# Mutating a minibinder against a DUF1071 domain-containing protein

The target, a DUF1071 domain-containing protein: MSKSKSVFETLNSINVNDKVEKKNNLTYLSWAWAWAEVKKNYPTATYTIYENVDGMFYHTDNRSAWVKTGVTIEGIEHIEYLPIMDFRNNSILMDKLSSVDVNKTIQRSLTKAIARHGLGLYVYAGEDLPSTGMSAVASKPVPKKPVKTKANPKPSLVETHINLEIGDDNWEKVMKYVIANKSKGLKAIGEQLSTKYKMSTVVKKEIAKSI

The starting 94-residue minibinder: GGLSEEEELEEGKAFKASLIQRLDDLLKQYKDNKDIVSALKMSKRAAKKIGPSKIDPNTQLYLDIYFEEIEEEKGNERKVLNALLDMLMYMIDI

Predicted complex (target, then binder):
Amino acid sequence: MSKSKSVFETLNSINVNDKVEKKNNLTYLSWAWAWAEVKKNYPTATYTIYENVDGMFYHTDNRSAWVKTGVTIEGIEHIEYLPIMDFRNNSILMDKLSSVDVNKTIQRSLTKAIARHGLGLYVYAGEDLPSTGMSAVASKPVPKKPVKTKANPKPSLVETHINLEIGDDNWEKVMKYVIANKSKGLKAIGEQLSTKYKMSTVVKKEIAKSI
Amino acid sequence: GGLSEEEELEEGKAFKASLIQRLDDLLKQYKDNKDIVSALKMSKRAAKKIGPSKIDPNTQLYLDIYFEEIEEEKGNERKVLNALLDMLMYMIDI
């Protein structure tokens, strides 16, 4: 057997310059092309669009929303959380949220999850590509409002989530989140916290007391 | 209560310099892993593009968390790469 290349090495080496699309001076990679390229290299690859407790593809704090998606290649899942935003990178309020907004955000979230696997990552990082003439592949044009960046704090502590203990540095922050969002219910809060924290039964019960 | 806007800007400038130095230290530490080096070079470019005014206290907290995970995963380069990719994707969106 030949020595296998990592998924990251294989996908990161693919030149995607001629597949880059531009819209409103933003540079991005199409979900359809990115997924096809993944499946060509890794036919068993899958994706997941995580649902909230009500079976919807968005997750919400009752003011704004985000999606959670994952792409699994060769047994490794990369998860991407992406706020649902308008073209100015402002959160779309829940009373204005449409299924079109959710679907577009899902596709972008899945494509960014694929970028975590290596495919087209340099496009998102705004890397200047030597000899390609990619002057239009710029850093993400971000309107300069000090808006909440991409909704939740999103450290993805792969395999070793932060161990949450009552009274540790993170406990106060978690309890502030729980109290502010208690109307969402225990399941929704627990799902979101579980994306960042490893929680014992004791910790889960203590959080539940505040809901 | 928070820092004044002037104090937050100075904290952001200091943090940005530390961020770039920490990435340079990781480049030395992982020089023999081409995937980690590639991700670190992208991270350094992303970090240089972040204006200091966008490195507010919450951003500093999250970047510190990513660096802590990278350090905790020392000895498992697949996990180091994953933690680094998480930080890179976060920085891209700042």

The binder initially docked mainly through helices 2 and 4. Its Leu81 and Leu85 covered target Phe8, while its Met42, Leu88 and Ile92 met a hydrophobic patch formed by target Leu121, Tyr122, Tyr124 and Ala125. Alongside, binder Asp86 and Asp93 formed salt bridges with target Arg116 and Lys112, respectively.

Every structure here was predicted, and effects on binding were computed from the modelled interfaces, not measured.

## Ile50Ser + Tyr66Asn

Binder Ile50, in a loop, had no lasting target contact, and Tyr66 in helix 3 only grazed target Lys154. Predicted binding was stronger, and both mutations were kept. The binder docked differently, but neither new residue engaged the target, so local contacts did not explain the gain.

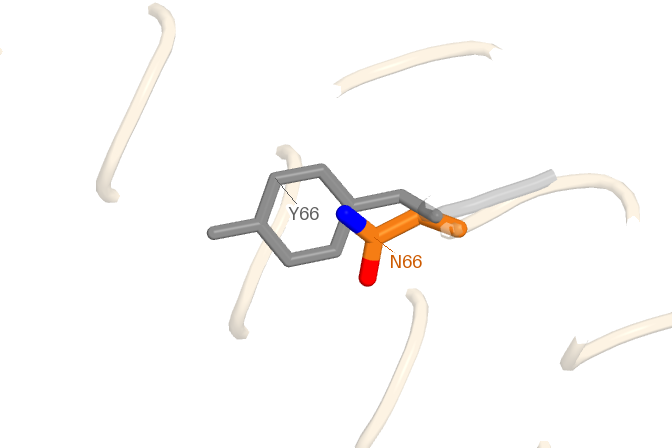
Binder Tyr66Asn, with the old side chain gray and the new orange; target residues, blue in other close-ups, are too distant to appear. Throughout, dashed lines are the polar contacts of just the one model drawn; only those that persist from model to model count as bonds in the text.

## Asn33Ser + Leu85Ile

The binder's loop residue Asn33 had no regular partner, while Leu85 in helix 4 lay against target Phe8 and Arg116. The predicted effect was positive, making this the best design so far. Ser33 stayed free, Ile85 kept both partners, and binder Lys34 settled against target Glu9. The β-branched isoleucine may have fitted better, though it was not tested alone.

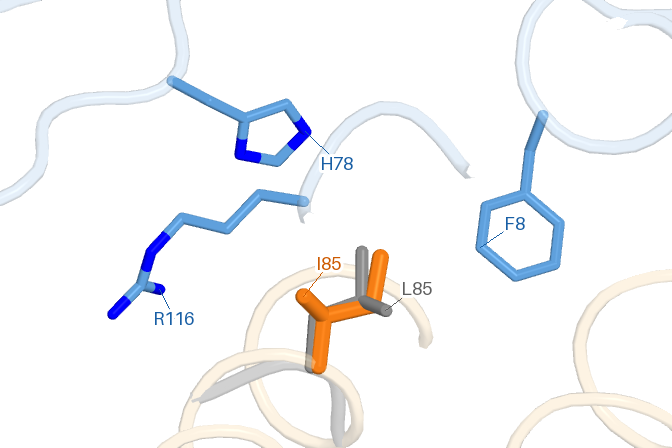
Leu85Ile beside target Phe8, His78 and Arg116.

## Asn82Glu + Ile85Leu

In helix 4, binder Asn82 brushed target His78, and Ile85 spanned target Phe8 and Arg116. Predicted binding weakened, and the mutant was dropped. Glu82 remained peripheral, while Leu85 held Phe8 without Arg116, again suggesting that isoleucine suited this spot.

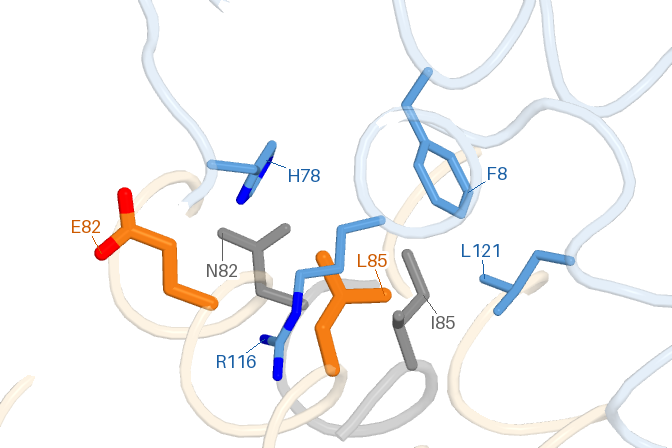
Asn82Glu + Ile85Leu with target Phe8, His78, Arg116 and Leu121.

## Lys34Glu + Met89Pro

Binder Lys34 in helix 2 formed a salt bridge with target Glu9, and Met89 in helix 4 rested on target Lys112 and Arg116. The predicted effect was strongly negative, so neither mutation stayed. No reliable docking emerged. Repulsion from Glu9 and a proline disrupting helix 4 were both plausible causes.

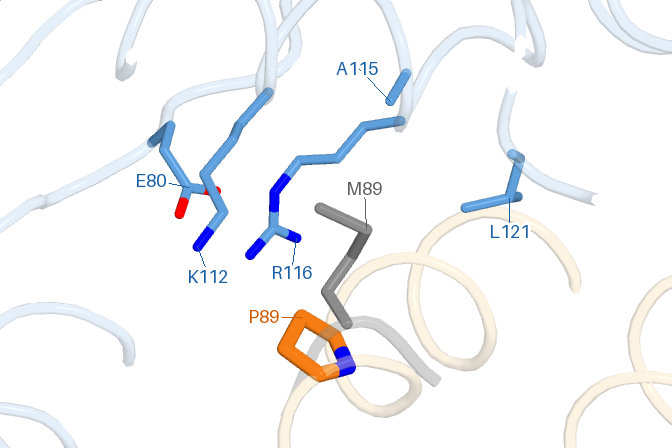
Met89Pro overlaid on the earlier pose, near target Lys112, Ala115 and Arg116.

## Ser38Thr + Arg78Gln

Binder Ser38 in helix 2 hydrogen-bonded to target Asn12, and Arg78 in helix 4 just reached target Ile76. With stronger predicted binding, this mutant became the best design so far. Thr38 leaned on target Phe8, and Gln78 sat more fully against Ile76. Binder Arg45 also gained a salt bridge to target Glu127, and binder Asn82 met target His78. Threonine's extra methyl may have helped cover the aromatic ring.

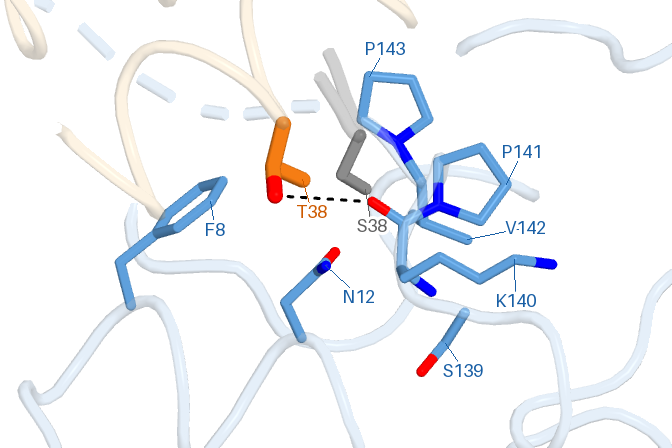
Ser38Thr near target Phe8, Asn12, Ser139 and Val142.

## Thr38Val + Asp93Tyr

Binder Thr38 contacted target Phe8, while Asp93, ending helix 4, paired with target Lys112 close to the target's acidic Glu80. Predicted binding hardly changed, and the pair was not adopted. In a different pose, Val38 retained Phe8 and Tyr93 found no stable partner. Relief of repulsion may have offset the lost salt bridge.

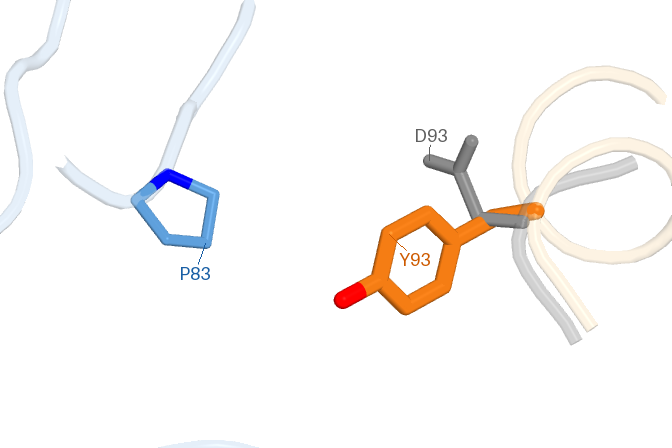
Asp93Tyr with target Pro83.

## Lys49Gln + Ile65Leu

Binder Lys49 in helix 2 hydrogen-bonded to the backbone of target Gly126, and Ile65 in helix 3 skimmed target Ala208. The predicted effect was neutral, leaving the best design so far in place. Gln49 only brushed target Ala125, whereas Leu65 lay along target Lys204 and Lys205, perhaps trading a hydrogen bond for packing.

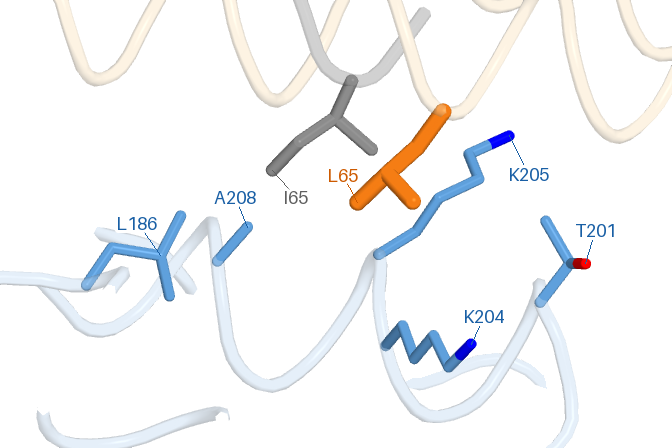
Ile65Leu among target Thr201, Lys204, Lys205 and Ala208.

## Thr38Ser + Ala39Ile + Leu81Phe

Binder Thr38 and Leu81 both touched target Phe8, while Ala39 in helix 2 had no persistent contact. Predicted binding was weaker, and the mutations were discarded. Ile39 and Phe81 both reached Phe8, but Ser38 scarcely did. Binder Ile85 lost that ring, and binder Asn82 lost target His78. Extra bulk around Phe8 may have displaced helix 4.

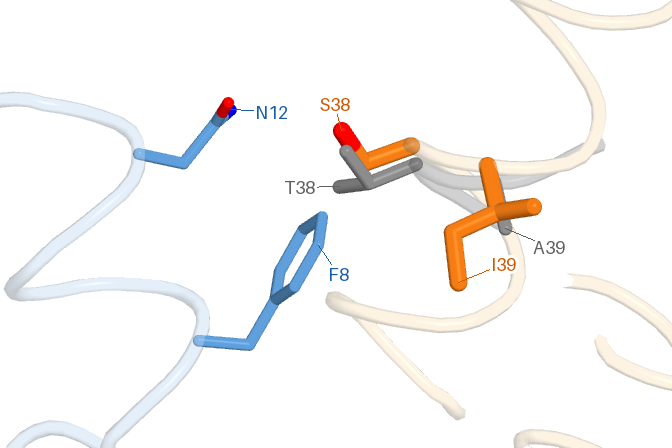
Thr38Ser + Ala39Ile beside target Phe8 and Asn12.

## Gln78Leu + Leu81Gln

Binder Gln78 sat against target Ile76, and binder Leu81 against target Phe8. This swap had a negative predicted effect and was set aside. Leu78 kept Ile76, but Gln81 made only glancing contact with Phe8, probably because a polar amide covers an aromatic ring less well than leucine.

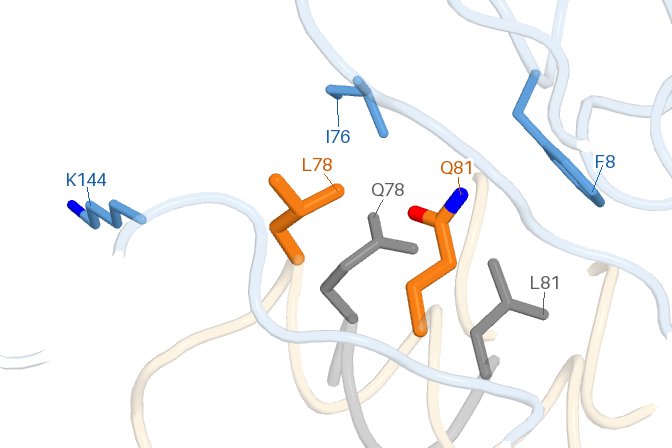
Gln78Leu + Leu81Gln with target Phe8, Ile76 and Lys144.

## Leu81Phe + Ile85Leu

Binder Leu81 and Ile85 shared target Phe8, with Ile85 also reaching target Arg116. The mutant was predicted to bind more weakly and was not kept. Phe81 held Phe8, but Leu85 retained only Arg116, and binder Asn82 left target His78. Both Phe81 mutants thus lost the same contacts, suggesting that its ring was too large.

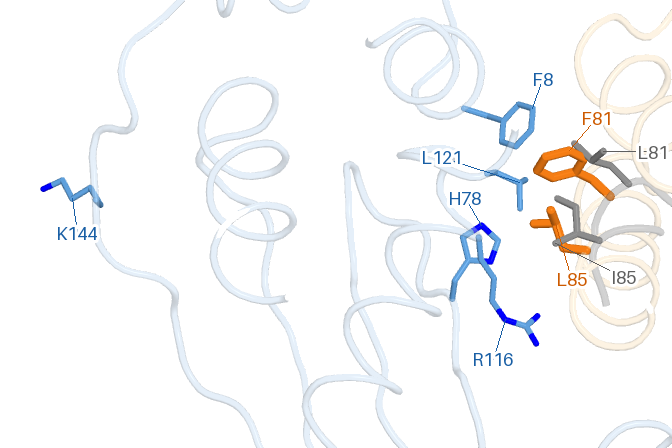
Leu81Phe + Ile85Leu near target Phe8, His78, Arg116 and Leu121.

## Leu81Ile + Leu88Thr + Asp93Pro

Along helix 4, binder Leu81, Leu88 and Asp93 engaged target Phe8, Leu121 and Lys112, respectively. Predicted binding was far weaker, and none of the mutations went forward. Ile81 and Pro93 had no lasting contacts, and Thr88 merely grazed target Leu121 and Ala125. Binder Tyr62 and Ile92 also came off target Lys205 and Ala125. Lost hydrophobic cover, the missing salt bridge and proline's backbone constraints could all have contributed.

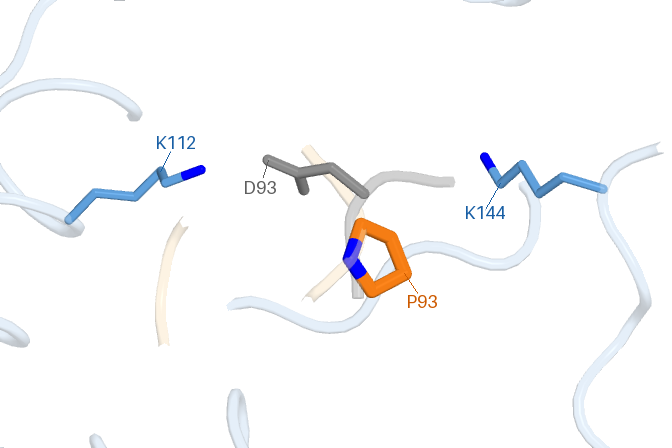
Asp93Pro with target Lys112 and Lys144.

## Leu61Ala + Gln78Arg

Binder Leu61 in helix 3 rested on target Leu186, and binder Gln78 on target Ile76. Predicted binding stayed about level, so the best design so far stood. Arg78 kept Ile76, and Ala61 touched target Leu186 and Lys187. Binder Asn58 and Tyr62 gained contacts with target Gly185 and Leu186, possibly compensating for the smaller side chain.

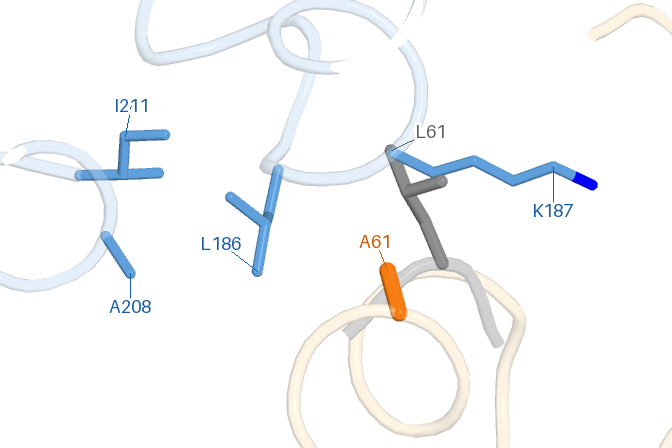
Leu61Ala near target Leu186, Lys187, Ala208 and Ile211.

## Tyr62Phe + Gln78Glu

Binder Tyr62 in helix 3 lay against target Lys205, and binder Gln78 against target Ile76. A large negative predicted effect ruled this mutant out. Glu78 still met Ile76, but Phe62 lost steady contact with the target. The tyrosine hydroxyl may have helped seat helix 3, although a carboxylate beside hydrophobic Ile76 could also have been costly.

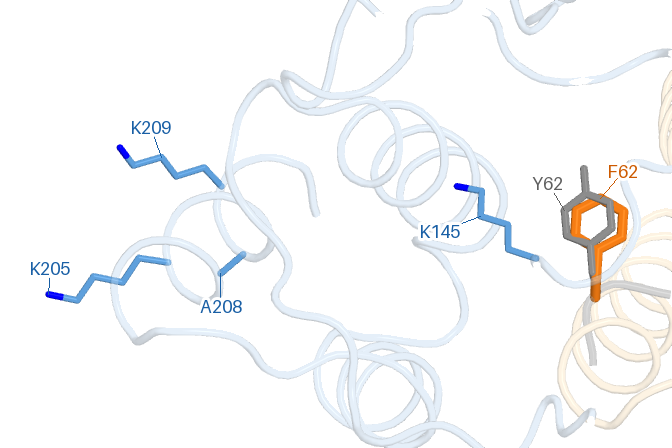
Tyr62Phe with target Lys145, Lys205, Ala208 and Lys209.

## Lys28Val + Ala46Val + Leu61Phe

Binder Lys28 in helix 1 and Ala46 in helix 2 had no consistent partners, while Leu61 touched target Leu186. Predicted binding strengthened, and all three mutations were carried forward. Val28 remained free, Val46 reached target Ala125, and Phe61 spread over target Leu186, Lys187 and Gly190. Binder Asn58, Tyr62 and Ile65 gained target Gly185, Leu186 and Thr201, respectively. Broader packing by helices 2 and 3 was the likely benefit.

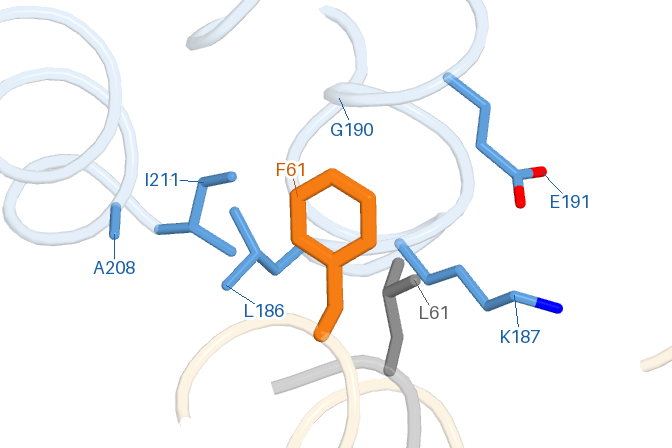
Leu61Phe beside target Leu186, Lys187, Gly190 and Glu191.

## Phe61Ala + Asn82Glu

Binder Phe61 covered target Leu186, Lys187 and Gly190, and binder Asn82 contacted target His78. There was little change in predicted binding, and the mutant was not adopted. Ala61 kept Leu186 and Lys187, Glu82 kept His78, and binder Ile85 now reached His78 too. The ring at position 61 therefore seemed dispensable, unless gains around His78 masked its loss.

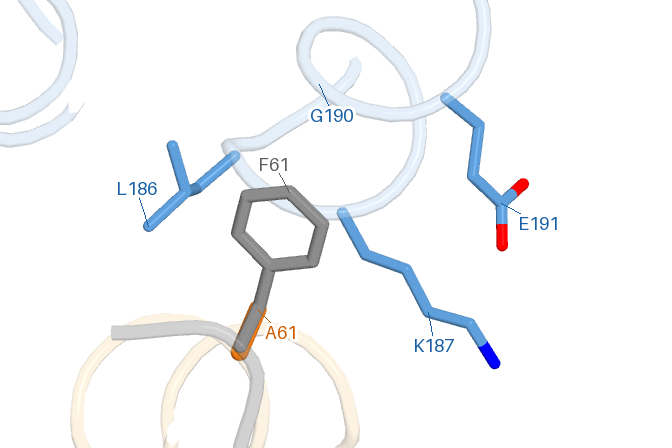
Phe61Ala beside target Leu186, Lys187, Gly190 and Glu191.

## The final design

The best design overall combined Lys28Val + Asn33Ser + Ser38Thr + Ala46Val + Ile50Ser + Leu61Phe + Tyr66Asn + Arg78Gln + Leu85Ile. Its predicted binding was far stronger than the starting design's, and its interface was modelled with confidence.

Its sequence: GGLSEEEELEEGKAFKASLIQRLDDLLVQYKDSKDIVTALKMSKRVAKKSGPSKIDPNTQFYLDINFEEIEEEKGNEQKVLNALIDMLMYMIDI

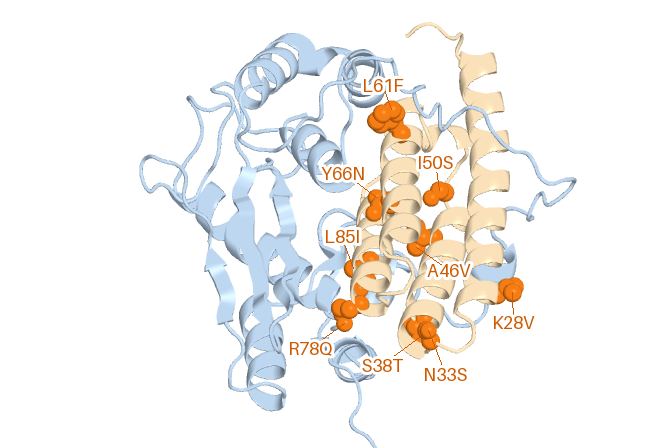
The final complex, with the target pale blue, the binder pale orange and the mutated side chains as orange spheres.

## What this target wants

The predictions favored moderately sized side chains with nonpolar surface around target Phe8: binder Thr38, Leu81 and Ile85. Hydrophobic binder residues Met42, Val46, Leu88 and Ile92 covered the patch around target Leu121 and Ala125. Binder Met89 lay along target Lys112 and Arg116, whose charges were met by binder Asp93 and Asp86, although Asp93 appeared replaceable.

Helix 3 supplied a second surface. Binder Tyr62 and Ile65 provided packing around target Leu186, Thr201 and Lys205, while binder Glu68 and Glu69 paired with target Lys204 and Lys205. Binder Asn58, Asn66 and Glu72 added hydrogen bonds, and position 61 accepted small or large nonpolar residues.

The predictions disfavored extra bulk around target Phe8, leucine at binder position 85, polar residues at 81 or 88, prolines in helix 4, glutamate at 34 or 78, and loss of the Tyr62 hydroxyl. Because every mutant combined mutations, each of these preferences remains an inference.